# Antibody recognition of a Polyporales DRBM domain-containing protein

Target sequence: MTRYAVELNNYLQRQGQLHALHWGEEHIGPAGKKEWKVTCNINGEVKGVGISAQKGAAKDLAAKEAMANLGLTIG

Starting antibody Fv: VH: EVQLVQSGAEVKKPGESLKISCKGSGYTFTKYFIGWVRQMPGKGLEWMGIINPYNSDTRYSPSFQGQVTISADKSITTAYLQWSSLKASDTAMYYCARDVFGGYIDYWGQGTLVTVSS VL: DIVMTQTPLSSPVTLGQPASISCRSSQSLNENSIFITLSWLQQRPGQPPRLLIYDVSKRASGVPDRFSGSGAGTDFTLKISRVEAEDVGVYYCMQGYELPRTFGGGTKVEIK

Folding the sequences together gives this model.
């Protein structure tokens, strides 16, 4: 499990809002060059998008973007 | 422009019911929490509870659980705080506030003064 | 619930001099978390509170750079480098680590 996706999940759990979090996952691109596109959705709105050859890395990128858009600062 | 506009001041007697309102505008109402904060005369801030207007999930401070009801009507972008039976000790200023998923309050209503005279 | 303890209760300050306000939480606000969701609010006399600082040290829009925040774990500080007349009011810290949100007891800043 990627670090940023885990951190976001745990944070939203402490906020009682885990049910507001949904992930979209899609394998995209031409044959032989497929990548994962992961979307992080909060309250039905896309808050982050990640694209990577590895699904876990795509999810981590989506989580990182979502955290920034939620006003969470890594510190 | 983000605004939270609260209903006007109230003068009530003990035992009466009351429902005060907080209308949000200038933003997508369902994307943020609405919290309620009490400030008794000359005292500090007390967090009462919060609602997620997207799904109506509501959480209370233990001190206020069972004492008030928080609700929202997202079709008119309005949150509510209500008492079934007011006490003199409920005399206070009540603020609604926009609570961000990121764990801070970025906009406040102007406050509703509730006076309950025995 | 996380208890937030502020000191001092009152901070009378000569105009143009610095002020420093401490906030201590009853548990670490960054235990098992890469986030520290600690904020500071200002309440001027007769006004609702407003956001000054979020995420420990980030200034909200329109907040002058004489306000700064710092800290980690259980210990957080708000500093005003040179107090101006408009800075009179009560300052509160708030933790956003979990629900319920909890505030510090407040620190009154006043000109002496």
């Amino acid at each position: 499990m990627t670090r940023y996706a885990v951190e976001l999940n745990n944070y939203l759990q402490r906020q009682g809002q885990l049910h507001a979090l949904h992930w979209g996952e899609e394998h995209i691109g031409p044959a032989g060059k497929k990548e994962w596109k992961v979307t992080c959705n909060i309250n039905g709105e896309v808050k982050g998008v990640g694209i990577s050859a590895q699904k876990g890395a795509a999810k981590d990128l989506a989580a990182k973007e979502a955290m920034a858009n939620l006003g969470l600062t890594i510190g | 422009e983000v605004q939270l506009v609260q209903s006007g001041a109230e003068v009530k007697k003990p035992g009466e019911s009351l429902k005060i309102s907080c209308k949000g505008s200038g933003y997508t109402f369902t994307k943020y929490f609405i919290g309620w904060v009490r400030q008794m005369p000359g005292k500090g801030l007390e967090w009462m509870g919060i609602i997620n207007p997207y799904n109506s999930d509501t959480r209370y401070s233990p001190s206020f659980q069972g004492q008030v009801t928080i609700s929202a009507d997202k079709s008119i972008t309005t949150a509510y705080l209500q008492w079934s039976s007011l006490k003199a000790s409920d005399t206070a200023m009540y603020y609604c506030a926009r609570d961000v998923f990121g764990g801070y309050i970025d906009y406040w209503g102007q406050g509703t003064l509730v006076t309950v005279s025995s | 619930d996380i208890v937030m303890t502020q000191t001092p209760l009152s901070s009378p300050v000569t105009l143009g001099q610095p002020a420093s306000i401490s906030c201590r939480s009853s548990q670490s606000l960054n235990e098992n978390s890469i986030f520290i969701t600690l904020s500071w609010l200002q309440q001027r006399p007769g006004q609702p509170p407003r956001l000054l600082i979020y995420d420990v040290s980030k200034r909200a829009s329109g907040v002058p750079d004489r306000f700064s925040g710092s800290g980690a774990g259980t210990d957080f500080t708000l500093k005003i480098s040179r107090v101006e007349a408009e800075d009179v009011g009560v300052y509160y810290c708030m933790q956003g680590y979990e629900l319920p949100r909890t505030f510090g007891g407040g620190t009154k800043v006043e000109i002496k």

The target is a DRBM domain-containing protein from Polyporales. The site combines a largely helical stretch from Y4 to A20, a turn between strands from I42 to E45, and a helix end and tail from M67 to G75. The antibody's heavy chain (HC) covers target Q17 and the turn, while its light chain (LC) meets target R14, Q15 and much of the tail.

Antibody residues carry the prefix HC or LC and are numbered sequentially along each chain. Each variant is compared with the parent sequence, the best design up to that point. All structures and changes in binding are computational predictions, and none has been checked by experiment.

## HC CDR3 and the light-chain loops

HC V100T replaces a valine that only grazes target L70. Predicted binding is improved, and the mutation enters the parent sequence. The threonine has no lasting contact of its own, but HC Y54, D57 and R59 gain packing against target G44, H19 and G16, respectively. Threonine is a polar counterpart of valine with much the same shape, so it may act indirectly, by adjusting how the heavy chain sits.

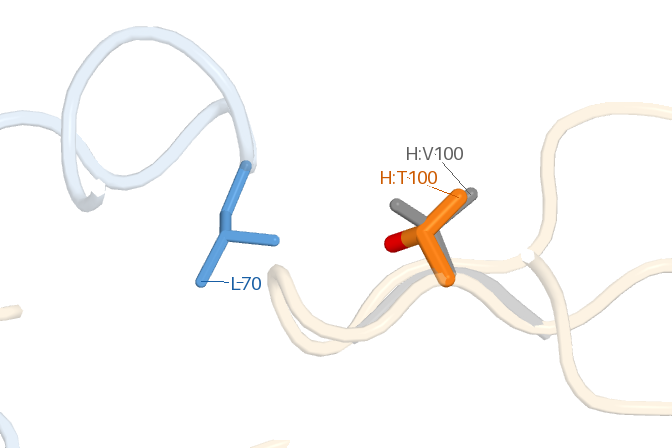
HC V100T near target L70, with the old side chain gray, the new one orange and the target blue, as in all close-ups. Dashes in these pictures mark polar contacts in a single prediction; the text goes by what most predictions agree on, which may be fewer bonds.

LC Y97W enlarges a residue that rests against target R14 and hydrogen bonds through its backbone to R14 and Q15. Predicted binding is essentially unchanged, so the tyrosine stays. Tryptophan keeps these interactions, as expected for bonds made by the main chain, although LC CDR1 loses contacts with target E7 and R14.

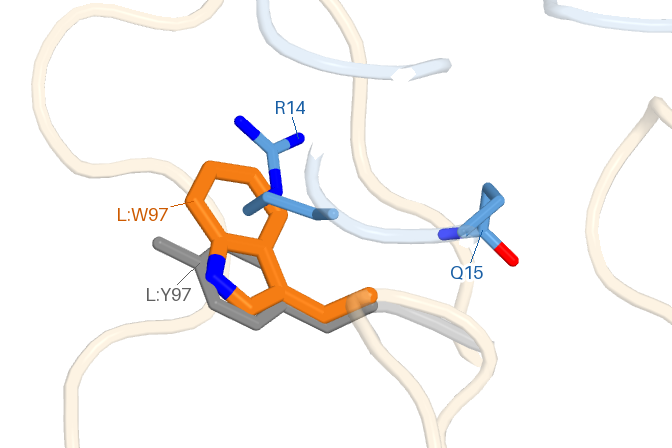
LC Y97W beside target R14 and Q15.

LC K58 lies against target T73, and LC K58N shortens it and removes its charge. Predicted binding is greatly reduced, and the variant is dropped. The complex can no longer be modelled reliably, so any need for the reach or charge of lysine remains an inference.

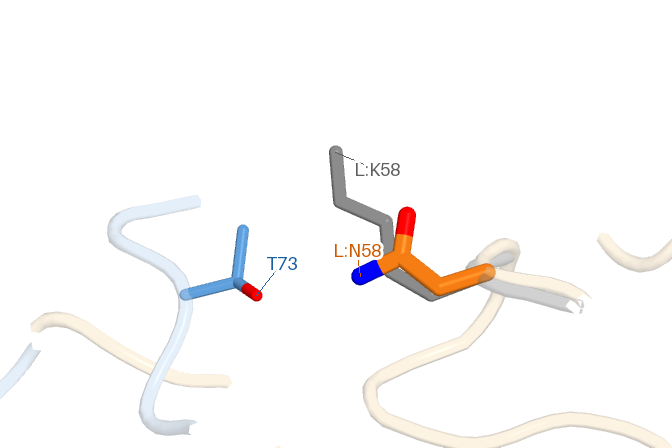
LC K58N laid onto the pose of the parent sequence, beside target T73.

LC S33T adds a methyl group to a serine that hydrogen bonds to target R14. This leaves predicted binding about the same, and serine is retained. Threonine makes the same bond, with no apparent benefit from the extra carbon.

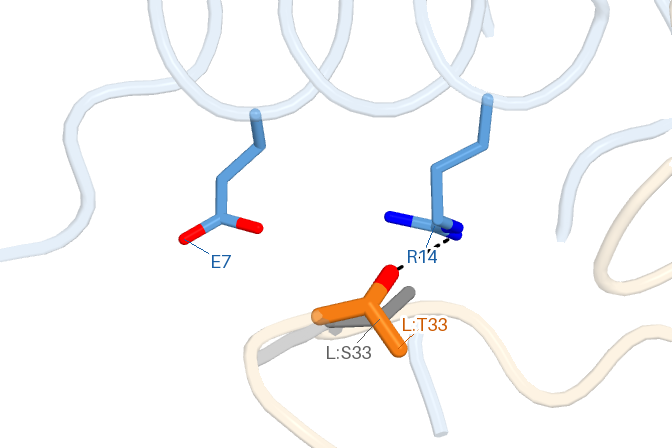
LC S33T with target E7 and R14.

HC Y104G removes a ring that sits at the fringe of target L70 and G71. Predicted binding is reduced, and the parent sequence stands. Glycine makes no stable contact, and the losses spread: HC F101 leaves target Q17, LC S33 loses its bond to target R14, and LC F35 leaves target E7. The ring may support the surrounding loops, which a flexible glycine would do poorly.

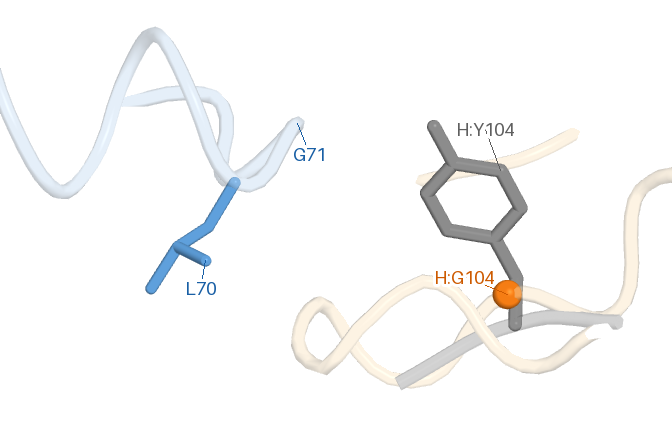
HC Y104G near target L70 and G71.

LC D55Y/Y97P alters two regions at once. LC D55 hydrogen bonds to both the backbone and side chain of target T73, while LC Y97 engages target R14 and Q15. Predicted binding is sharply reduced, and neither mutation is kept. No dependable model of the complex emerges. Tyrosine might crowd the target's tail, or proline might distort a backbone used for hydrogen bonding, but the variant cannot separate these possibilities.

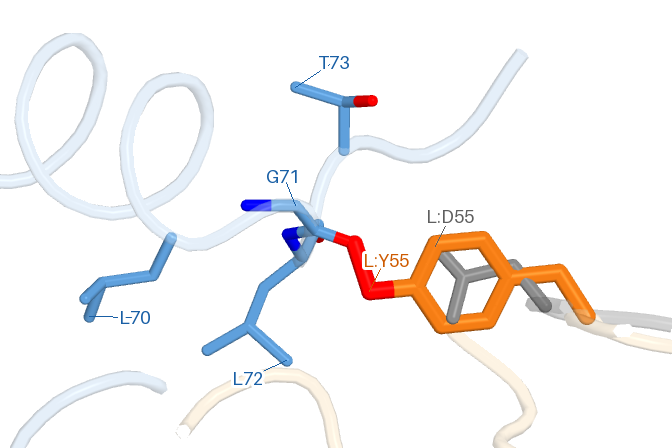
LC D55Y with target L70, G71, L72 and T73.

HC Y104F/LC L99T removes the hydroxyl from the ring near target L70 and G71, and replaces a leucine that packs against target Q15 and shares a backbone hydrogen bond with target R14. The pair improves predicted binding, and both are carried forward. HC F104 keeps its glancing contact. LC T99 preserves the leucine's interactions and adds a hydrogen bond to the backbone of target Q15, while LC I34 and E98 gain packing against target M67 and R14, respectively. A small hydroxyl side chain plausibly suits this polar helix end, though neither mutation can be credited alone.

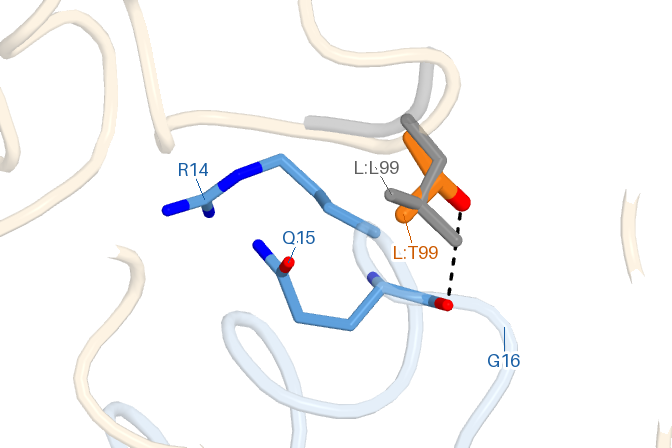
LC L99T beside target R14, Q15 and G16.

## The heavy chain around target Q17

HC F33I exchanges a ring lying against target Q17 for a smaller, branched side chain. Predicted binding is improved, and isoleucine joins the parent sequence. It still packs against Q17, but HC D57 and R59 lose their hydrogen bonds to target Q17 and G16, and HC F101 loses contact with target L12. The smaller residue may fit more easily, but the contacts do not explain the gain.

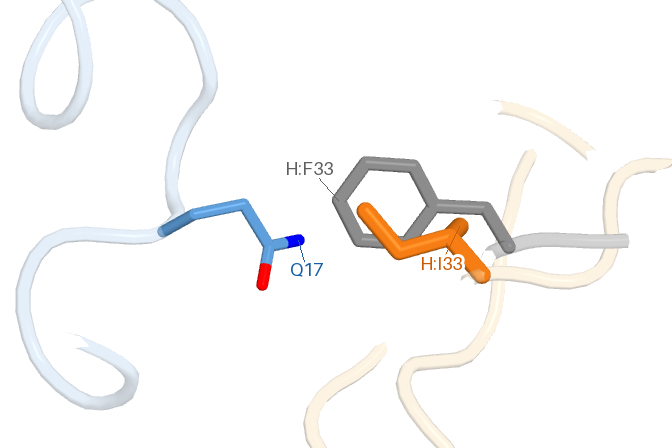
HC F33I beside target Q17.

HC I33W/Y54A places a large ring at that Q17 contact and trims a tyrosine that covers target N43 and G44. The result is a large reduction in predicted binding, and the pair is discarded. HC W33 touches target Q15 and Q17, while HC A54 retains only N43. HC N55 gains a hydrogen bond to target H19, and HC F101 loses target A20. Crowding by tryptophan, poorer coverage of the turn, or both could be responsible.

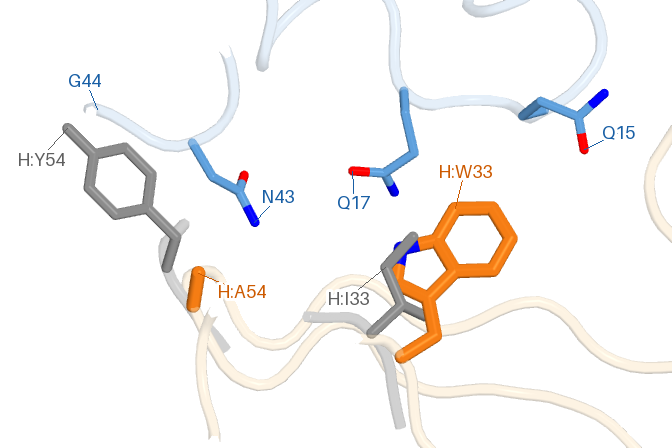
HC I33W/Y54A with target Q15, Q17, N43 and G44.

## The light chain along the target's tail

LC I36L/D55V changes an isoleucine that brushes target T73 and G75, together with the aspartate bonded to T73. Predicted binding is about unchanged, and the parent sequence is kept. LC L36 has no persistent contact, while LC V55 packs against target L72 and I74. LC F35 gains target L8, but LC K58 loses target T73 and HC R59 loses target G16. New hydrophobic packing may offset the lost hydrogen bonds.

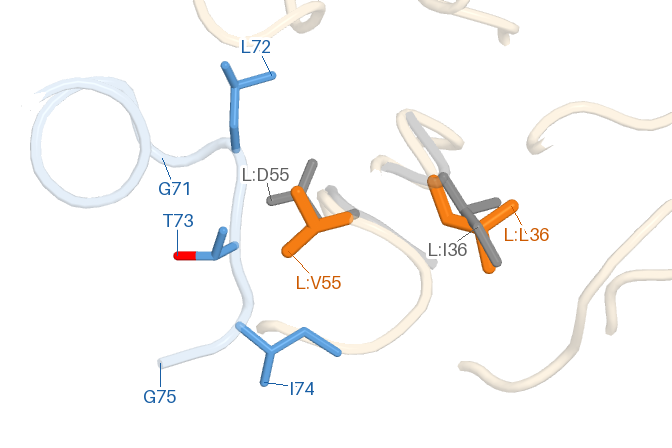
LC I36L/D55V along target G71 to G75.

LC I36L alone changes just the light contact with target T73 and G75. Predicted binding again holds level, and the mutation is not adopted. Leucine grazes only T73; HC G102 gains a backbone bond to target L70, and HC R59 loses its packing on target G16. This neutral result suggests that LC D55V was also roughly neutral in the preceding pair.

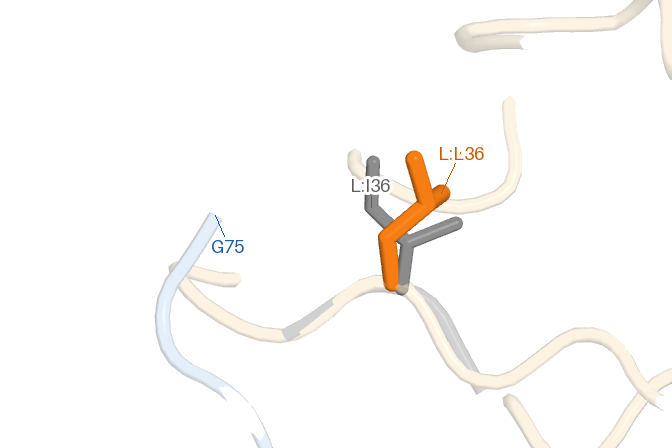
LC I36L near target G75.

## HC CDR2 and the CDR1 loops

HC R59E reverses the charge of an arginine resting on target G16. Predicted binding is strongly reduced, so arginine remains. The variant has no reliable bound arrangement to inspect. G16 follows the end of a helix, where exposed carbonyl oxygens could plausibly disfavor a nearby negative charge.

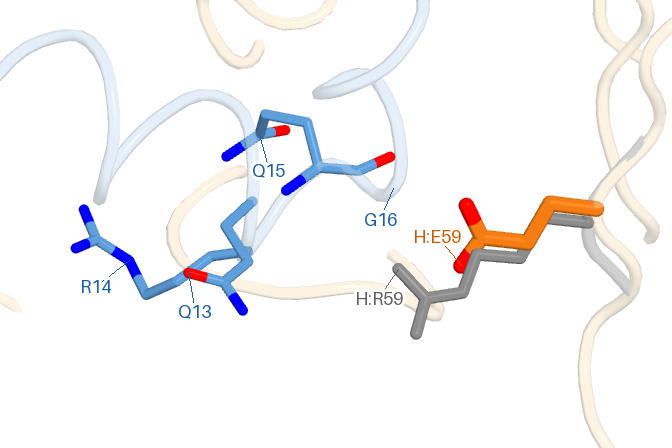
HC R59E laid onto the pose of the parent sequence, beside target Q13 to G16.

LC S33N substitutes an amide for the hydroxyl that bonds to target R14. There is no appreciable change in predicted binding, and serine stays. Asparagine makes no steady contact and LC I34 loses its backbone bond to target E7, while HC G102 gains one to target L70. The serine's bond to R14 therefore appears dispensable.

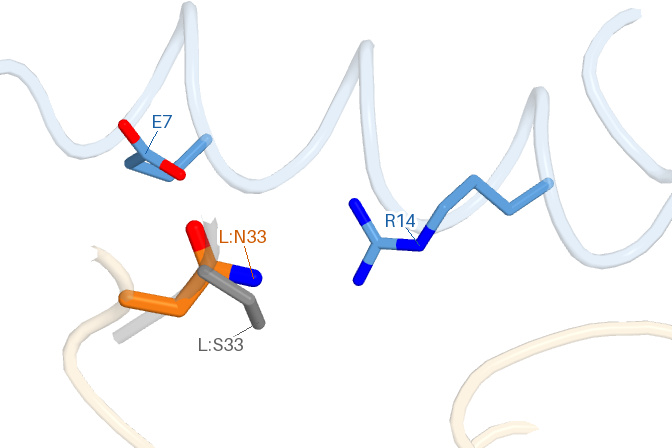
LC S33N with target E7 and R14.

HC Y32F takes the hydroxyl from a tyrosine in marginal contact with target N43. With predicted binding effectively unchanged, the parent sequence stands. Phenylalanine is just as peripheral, suggesting that the hydroxyl contributes little.

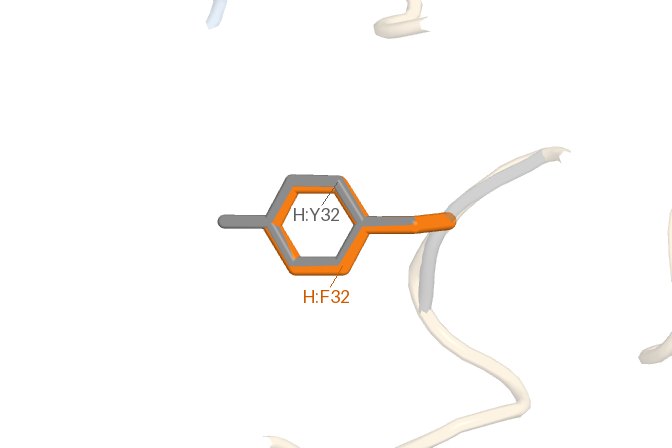
HC Y32F, with no target residue close enough to be drawn.

LC E31K reverses the charge of a residue with no regular target contact. Predicted binding stays much the same, and glutamate is retained. Lysine also finds no partner, which probably explains the indifference to charge.

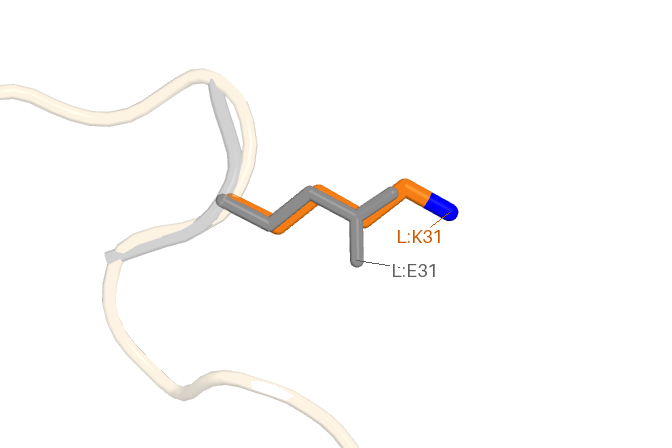
LC E31K, with no target residue within drawing range.

LC I34L reshapes a side chain that touches target T2, Y4, E7, M67 and I74, at a position whose backbone bonds to target E7 and G75. Predicted binding is nearly unchanged, and isoleucine is kept. Leucine retains only the packing against Y4 and E7, and LC S33 loses its bond to target R14. The contacts do not explain why these losses cost so little.

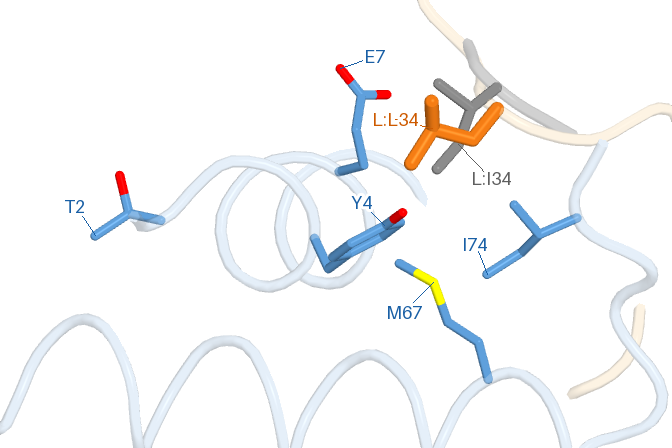
LC I34L among target T2, Y4, E7, M67 and I74.

LC S33T, now made in the current parent sequence, again replaces the serine bonded to target R14. Predicted binding remains about level, and the mutation is left out. Threonine preserves the bond, while LC I34 loses contact with target M67. Either hydroxyl side chain seems to serve.

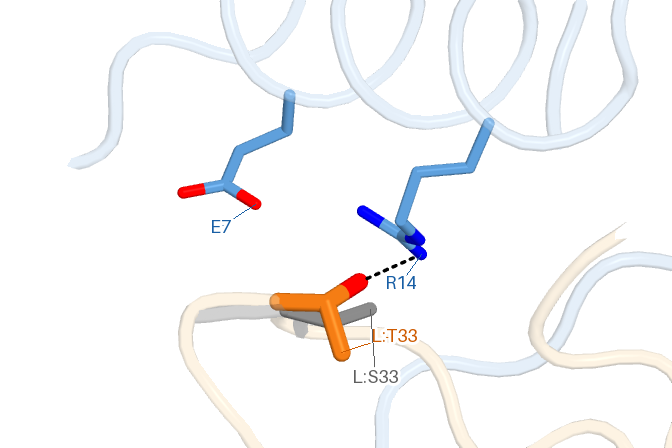
LC S33T in the current parent sequence, with target E7 and R14.

## The interface as a whole

The best design carries HC F33I/V100T/Y104F and LC L99T. Its predicted binding is greatly improved over the start, and its interface is modelled with confidence.

Final sequence: VH: EVQLVQSGAEVKKPGESLKISCKGSGYTFTKYIIGWVRQMPGKGLEWMGIINPYNSDTRYSPSFQGQVTISADKSITTAYLQWSSLKASDTAMYYCARDTFGGFIDYWGQGTLVTVSS VL: DIVMTQTPLSSPVTLGQPASISCRSSQSLNENSIFITLSWLQQRPGQPPRLLIYDVSKRASGVPDRFSGSGAGTDFTLKISRVEAEDVGVYYCMQGYETPRTFGGGTKVEIK

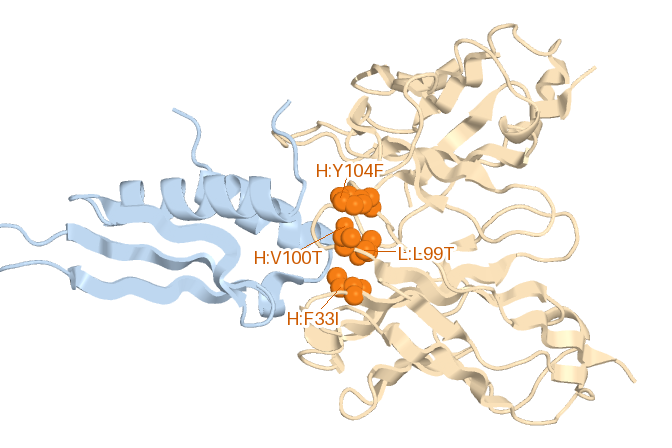
The final complex, with the target pale blue, the antibody pale orange and side chains that differ from the start as orange spheres.

In the model, HC F101 and LC I34 and F35 supply broad hydrophobic packing, which includes target Y4, Y11, I42, M67 and L70. LC CDR3 hydrogen bonds to target R14 and Q15, largely through its backbone. HC N52 bonds to target Q17 and N43, and HC K31 forms a salt bridge with target E45. Most of these positions were not varied, so their importance is inferred from structure.

The predictions favor a compact hydrophobic residue at HC 33, threonine at HC 100, and a ring at HC 104, with phenylalanine there paired with threonine at LC 99. They also favor keeping the long, positive side chains at HC 59 and LC 58, while the single substitutions tried in LC CDR1 make little difference. They argue against glycine at HC 104, glutamate at HC 59, asparagine at LC 58, and the combinations HC I33W/Y54A and LC D55Y/Y97P.